# Side-chain swaps in a minibinder against YffB

The starting design was a helical minibinder of 70 residues, modelled with its second and third helices against the bacterial protein YffB.

Target sequence: MKLYGIPNCNTVKKARTWLDENSVAYEFHDFKKLGIDEATIKQWLTQQPWDKLVNRAGMTWRNLSDAEIATVTDNLSAMQLMMTKTSVIKRPLLVKDDSLLALGFDEATYQQLFNH

Starting binder sequence: GPRLLSLSEAAELIRRYIRSRDVEIILRAFEEANLTEDDKDQLDEYFYHYEKQGDSRGLEALAERLERQQ

The two are predicted to dock like this:
């Protein structure tokens, strides 16, 4: 089990607290320290299109220039953006054995994932 | 390089954004102020909550903290 995110994000802290309190073992992947590799993003993109993985409502996306936004048109171009500006990636991401189980934190979703 | 805004100026821009909902104001704070990467991540999260849920308390607390650090 891997949880990807940024440790100083309140939503990520809520997910980590929930996993700890429910005795779910996981490895935390800190985007700020480790970045993210191409193979990992490609695996996510086989399961969700880039518009589900990229937070276009956030400030990192909104702060892109018109030229930068124009380059992001498909999974491949979005992957390059996600690798260079990991803050555009929706967080946290919960992954088990390359399966993307959850985007963001929702307690009911986490309860459903681990009660069965 | 270009002159960065102070933390007090960033806090004022955050408060103006809360009142006006003008996204360009808070983008100025994000891009032009001397924020740490941690502060930028918090600003991004609190901006999202305000836009989505109308809850300004994170932005207000961040602005207050930035002012105290000036």
């Amino acid at each position: 089990m891997k949880l990807y995110g940024i440790p100083n994000c309140n939503t990520v802290k809520k997910a980590r607290t929930w996993l700890d309190e429910n005795s779910v073992a996981y490895e935390f992947h800190d985007f700020k320290k480790l970045g993210i590799d191409e193979a990992t993003i490609k695996q996510w993109l086989t399961q969700q299109p880039w518009d589900k993985l990229v937070n276009r409502a956030g400030m990192t996306w909104r702060n892109l220039s018109d030229a930068e936004i124009a380059t992001v048109t498909d999974n491949l171009s979005a992957m390059q953006l996600m690798m260079t500006k990991t803050s555009v990636i929706k967080r946290p991401l919960l992954v088990k054995d390359d399966s993307l189980l959850a985007l963001g934190f929702d307690e009911a979703t986490y309860q459903q994932l681990f009660n069965h | 390089g270009p002159r960065l805004l102070s933390l007090s100026e960033a806090a004022e821009l955050i408060r103006r954004y809360i009142r006006s909902r003008d996204v360009e104001i808070i983008l100025r704070a994000f891009e032009e102020a001397n924020l740490t990467e941690d502060d930028k991540d918090q600003l991004d999260e609190y901006f999202y909550h305000y836009e989505k849920q109308g809850d300004s308390r994170g932005l207000e607390a961040l602005a207050e903290r930035l002012e105290r650090q000036q």

The binder's Ile26, Leu27, Phe30, Leu43 and Phe47 gathered around the target's Met59, while its Asp44 hydrogen-bonded to that methionine's backbone. Along helix 3, Glu37 and Asp41 formed salt bridges with target Lys32, Glu45 and Tyr46 met the target's Cys9 to Thr11 stretch, and Tyr48 rested on target Ala57.

All structures and outcomes here are computed predictions, with no binding measurements behind them.

## F30W

The F30W swap ranked about level with the start and was not kept. In binder helix 2, tryptophan lay against the target's Met59 and Asn63 just as phenylalanine had, so the larger ring apparently added little here.

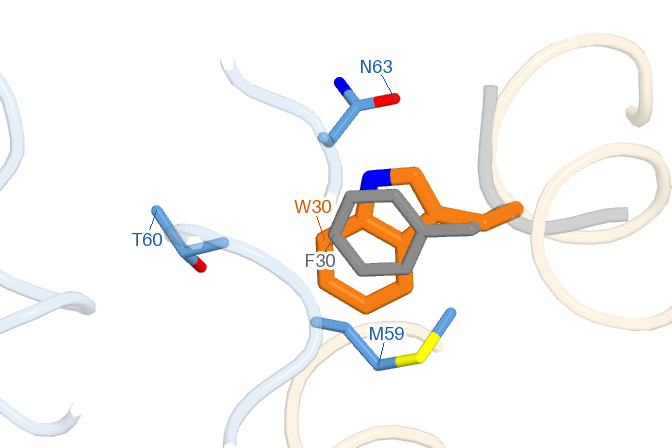
F30W beside target Met59, Thr60 and Asn63, with the old side chain in gray, the new one in orange and target residues in blue. Throughout, dashed lines are the polar contacts of just the one model drawn; some don't hold up in repeat predictions, and the text doesn't count them.

## D41E + L43W

The D41E + L43W design ranked worse than the start. In helix 3, Asp41 had touched target Ile6 and paired with Lys32, while Leu43 had leaned on target Met59. The variant could not be placed reliably. A longer acid or a bulky indole may have disturbed the fit, but the two effects could not be separated.

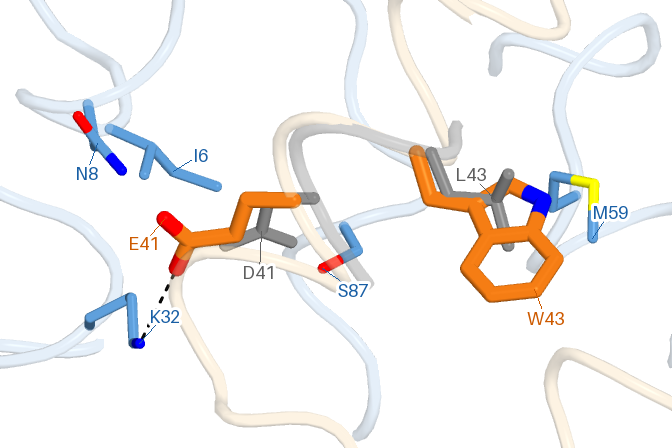
D41E + L43W with target Ile6, Asn8, Lys32, Met59 and Ser87.

## Q53H

Q53H left the ranking essentially unchanged, so the start remained the best design so far. Neither glutamine nor histidine at this helix 3 position kept any lasting contact with the target.

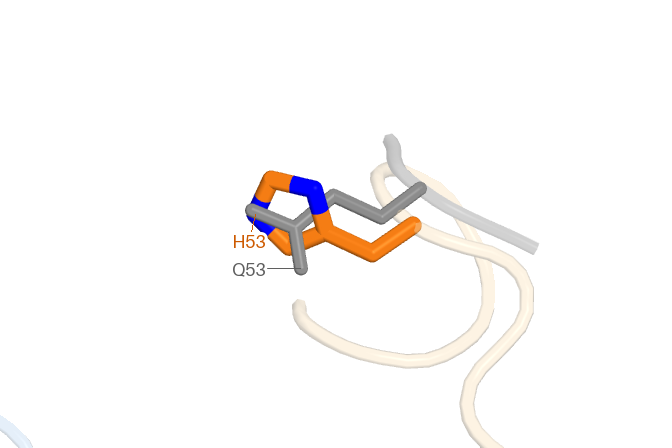
Q53H, with no target residue near enough to draw.

## I26K + E37I

Together, I26K + E37I ranked far worse than the start. Binder Ile26 had sat against target Met59, and binder Glu37 had paired with target Lys32. No dependable arrangement emerged afterward. Putting a charge in a nonpolar cluster and removing a salt-bridging acid were both plausible costs.

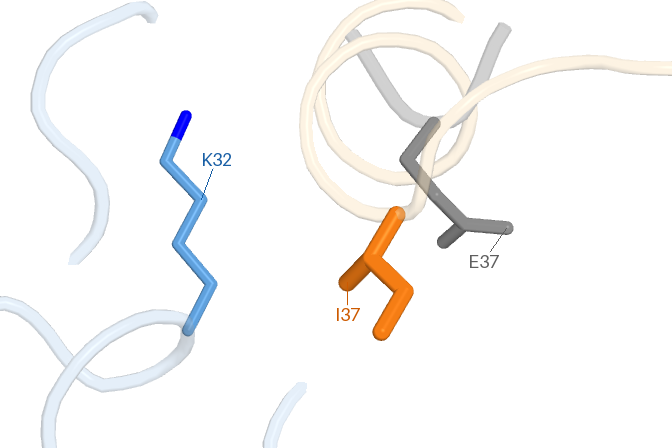
E37I beside target Lys32.

## Y48Q

Y48Q ranked far better than the start and became the best design so far. Tyrosine in helix 3 had only rested on target Ala57. Glutamine fitted against both Ala57 and Gly58 and hydrogen-bonded to Asn55 in the same target loop, suggesting that a slim, polar amide suited this site better than a ring. The gain came even though binder Leu27 and Phe30 lost contact with target Asn63.

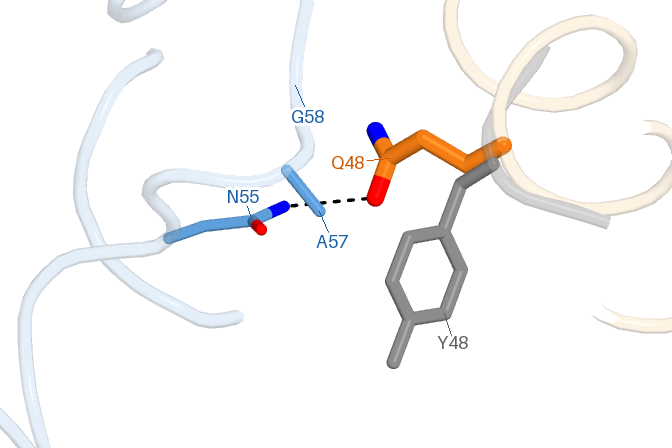
Y48Q with target Asn55, Ala57 and Gly58.

## Q48F

With Q48F, the design ranked far worse than its Gln48 parent. Phenylalanine kept target Ala57 but gave up Gly58 and the hydrogen bond to Asn55, supporting the case for an amide here. Contacts gained between binder Phe30 and target Asn63, and between binder Asp41 and target Ser87, did not compensate.

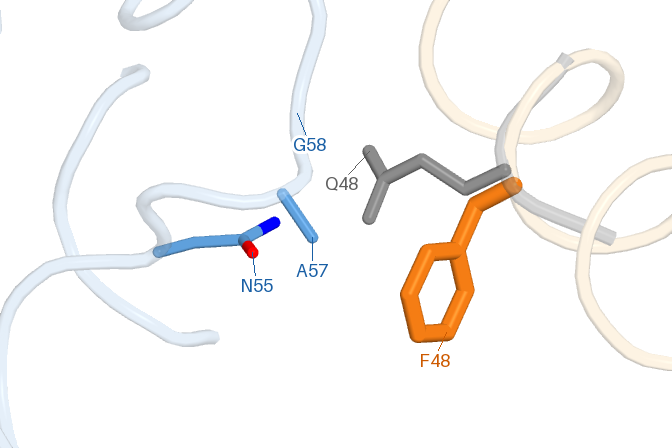
Q48F with target Asn55, Ala57 and Gly58.

## D44P

D44P ranked far worse than the Y48Q design. Binder Asp44 had nestled against target Gly58 and Met59, hydrogen-bonding to the Met59 backbone. The proline variant had no trustworthy placement. Proline cannot make that side-chain bond and tends to distort helices, so it may have damaged both the contact and helix 3.

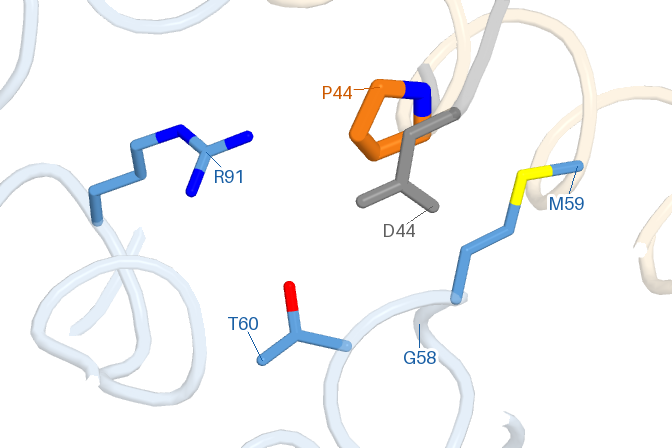
D44P laid onto the earlier design's pose, with target Gly58, Met59, Thr60 and Arg91.

## E31V

The E31V swap ranked better and was carried forward with Y48Q. Glu31 in helix 2 had touched and hydrogen-bonded to target Asn63, whereas valine only grazed it. Meanwhile, binder Leu27 regained its contact with Asn63. That packing may have outweighed the lost bond, although the contacts did not fully explain the gain.

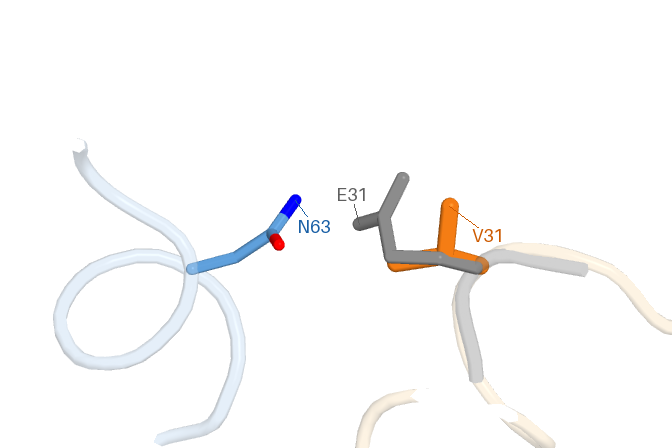
E31V beside target Asn63.

## L27F + E37W

Against the Y48Q + E31V design, L27F + E37W ranked far worse. Binder Leu27 had fitted among target Met59, Arg62 and Asn63, and binder Glu37 had complemented the charge of target Lys32. How the variant sat was uncertain. Crowding at position 27, loss of the acid at 37, or both could have been responsible.

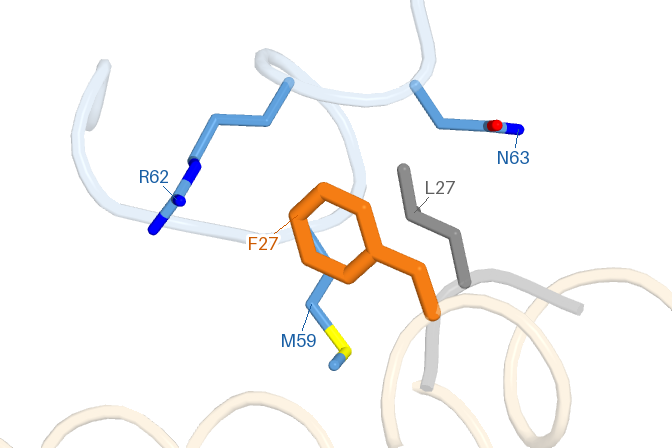
L27F with target Met59, Arg62 and Asn63.

## V23Y + D38E

The pair V23Y + D38E ranked far worse than the best design so far. In helix 2, tyrosine pressed on target Arg62, which valine had only brushed. In helix 3, glutamate almost lost the contact that Asp38 had made with target Asn8.

Binder Glu51 gained a salt bridge to Arg62 and binder Asp41 a hydrogen bond to target Ser87, but binder Leu27 came away from target Met59 and Arg62. The added contacts seemingly did not repay the lost packing, though neither swap could be blamed alone.

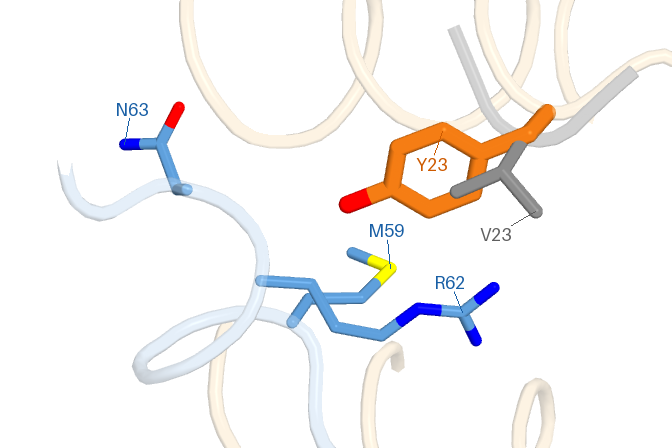
V23Y with target Met59, Arg62 and Asn63.

## E45N

E45N ranked worse than the best design so far. From helix 3, Glu45 had lain against target Cys9 and Asn10, hydrogen-bonding to the backbone of Asn10 and Thr11 and to the Thr11 side chain. Asparagine retained only the Cys9 contact. Backbone NH groups at the start of a helix are good partners for a carboxylate, and the shorter, neutral side chain probably lacked the reach and charge to use them.

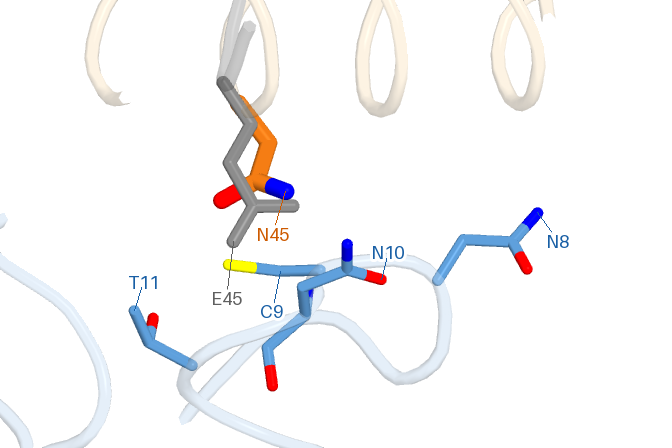
E45N with target Asn8, Cys9, Asn10 and Thr11.

## L27V

The ranking was worse with L27V than without it. Leucine had extended from helix 2 to target Met59, Arg62 and Asn63, while valine merely skimmed Met59 and Asn63. Both are nonpolar, so the loss likely reflected length and shape.

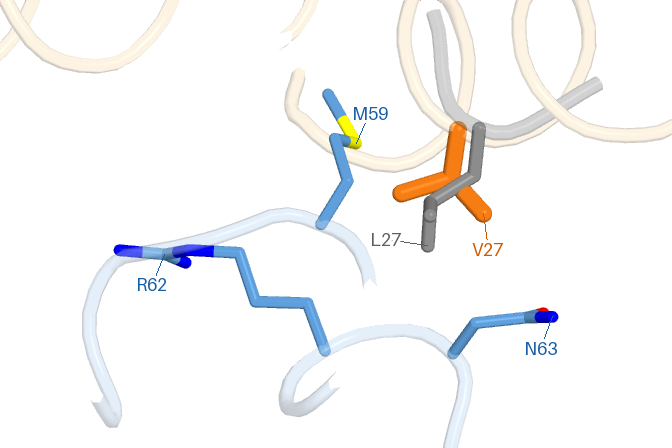
L27V with target Met59, Arg62 and Asn63.

## F30W on the Y48Q + E31V design

In this setting, F30W ranked far worse than the best design so far. Binder Phe30 had contacted target Met59, and the tryptophan variant could not be positioned with confidence. The same swap had been neutral in the starting design, so its effect appeared to depend on the rest of the binder.

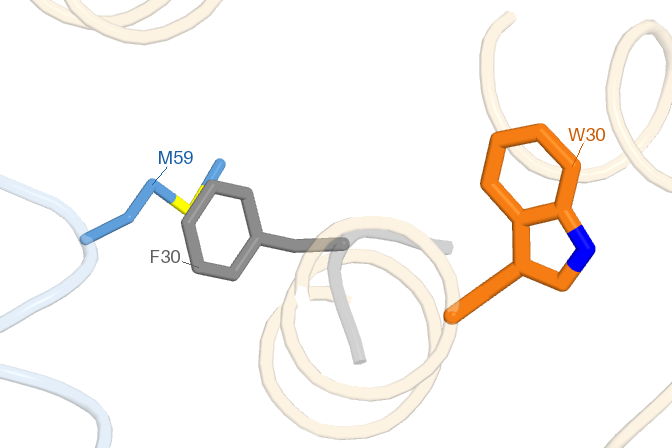
F30W laid onto the earlier design's pose, beside target Met59.

## E45I + Q48F

E45I + Q48F produced a design that ranked far worse than the best so far. Its placement was unreliable, and neither new side chain could supply the hydrogen bonds that binder Glu45 had made to target Asn10 and Thr11, or binder Gln48 to target Asn55. The earlier single swaps at these positions suggested that both losses mattered.

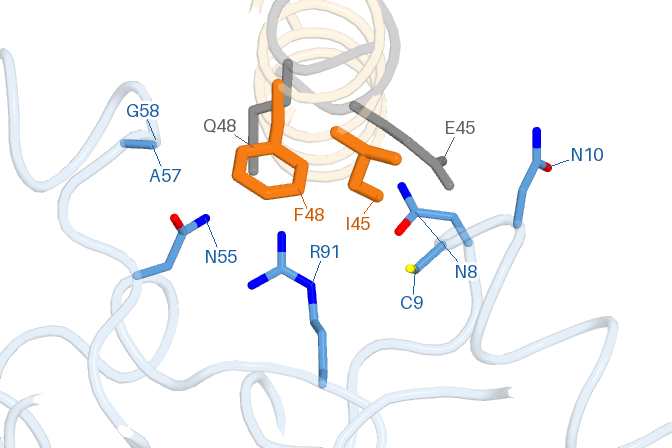
E45I + Q48F with target Asn8, Cys9, Asn10, Asn55, Ala57, Gly58 and Arg91.

## F47K

F47K ranked far worse than the best design so far. The helix 3 phenylalanine had lain against target Met59 and Arg62, and no convincing complex was predicted with lysine. A positive charge was probably a poor neighbor for both the nonpolar methionine and the like-charged arginine.

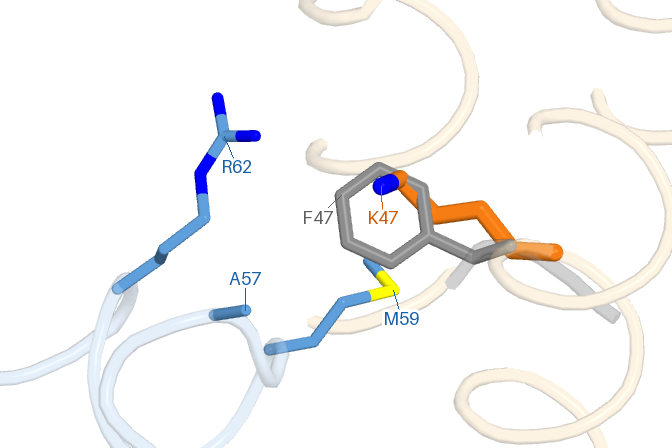
F47K with target Ala57, Met59 and Arg62.

## Q69A

Q69A made no appreciable difference to the ranking and was not retained. Position 69, in binder helix 4, had no persistent target contact with either side chain.

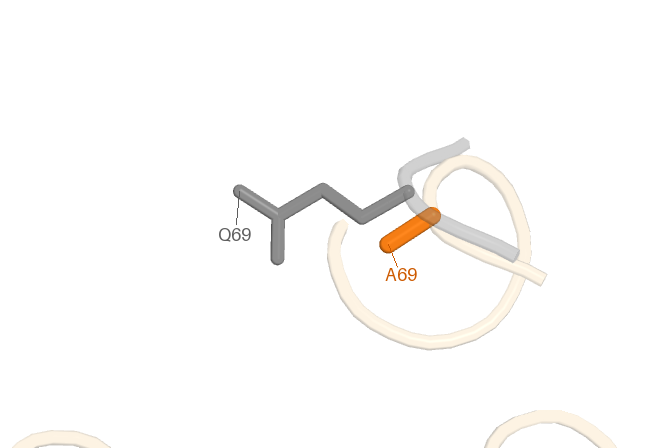
Q69A, with no target residue close enough to show.

## D41Y + Q48T

Combining D41Y + Q48T ranked far worse than the best design so far. Binder Tyr41 touched target Ile6, Cys9 and Lys32 but lacked aspartate's salt bridge, and binder Glu37 also lost its bridge to Lys32. Binder Thr48 scarcely reached target Ala57 and Gly58 and made no bond to Asn55.

Elsewhere, binder Leu27 left target Arg62, while binder Asp44 gained a salt bridge to target Arg91. Lost charge pairing at Lys32 and a short side chain at position 48 may both have contributed.

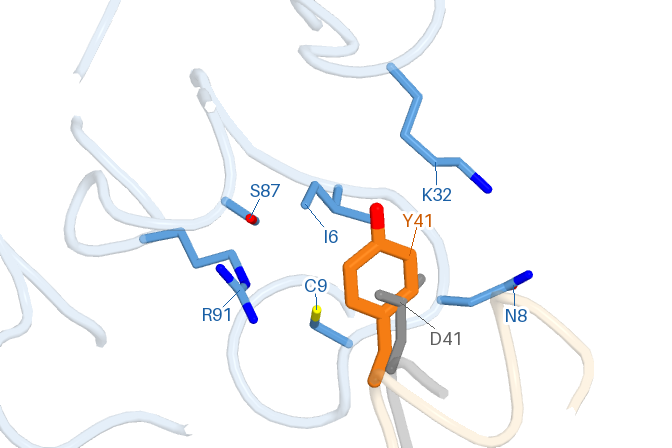
D41Y with target Ile6, Asn8, Cys9, Lys32, Ser87 and Arg91.

## E24S + F30W

The E24S + F30W design ranked better than the best so far, and both swaps were kept. Binder Trp30 reached target Asn63 as well as Met59, while position 24, also in helix 2, had no stable target contact before or after. Binder Leu27 lost touch with target Arg62, as did binder Asp41 with target Ile6.

F30W alone had ranked far worse on the same parent, so Ser24 evidently mattered when tryptophan was present. The contacts did not show why, and E24S was never tried alone.

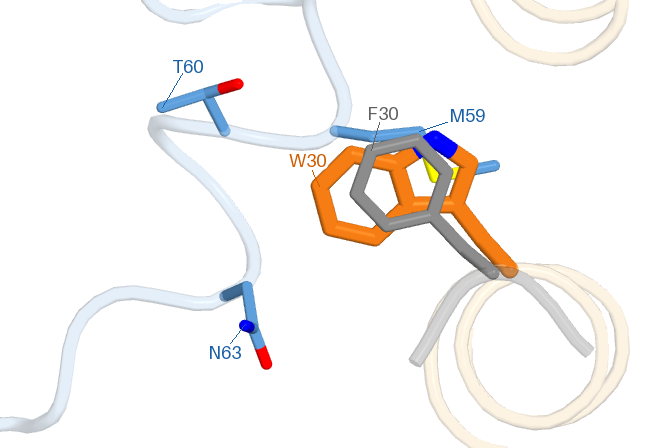
F30W with target Met59, Thr60 and Asn63.

## The final design: E24S + F30W + E31V + Y48Q

The best design overall carried these four swaps. It ranked far better than the start, and its interface was predicted with confidence.

Final binder sequence: GPRLLSLSEAAELIRRYIRSRDVSIILRAWVEANLTEDDKDQLDEYFQHYEKQGDSRGLEALAERLERQQ

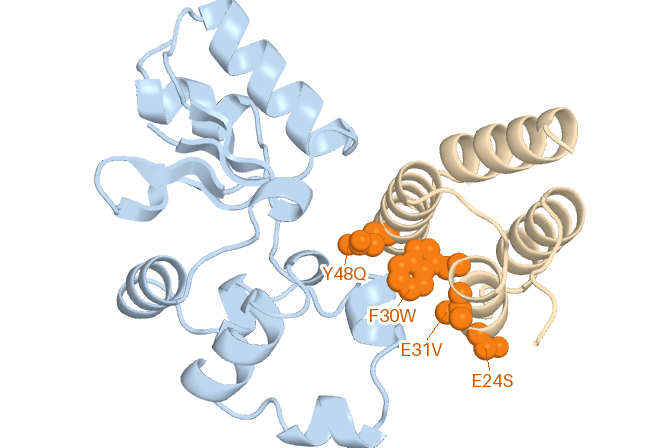
The whole final complex, with the target in pale blue, the binder in pale orange and side chains that differ from the start as orange spheres.

## What the predictions favored against YffB

The predictions favored nonpolar side chains around the target's Met59, Arg62 and Asn63, supplied by binder Val23, Ile26, Leu27, Trp30 and Phe47. Leucine outranked valine at 27, and valine outranked glutamate at 31. Position 30 was aromatic throughout, but tryptophan came out ahead only alongside Ser24.

Along binder helix 3, they favored polar side chains of suitable reach: Gln48 for the target's Asn55 to Gly58 loop, Glu45 for target Asn10 and Thr11, and Asp44 for the target's Met59 backbone. Binder Glu37 and Asp41 paired with target Lys32, and binder Asp38 met target Asn8, although these acids were only changed in combined swaps. Binder Tyr46, hydrogen-bonded to target Asn10, was never varied.

The choices to avoid, by these predictions, were tyrosine or phenylalanine at binder position 48, proline at 44, lysine at 47, and shorter side chains at 27 or 45.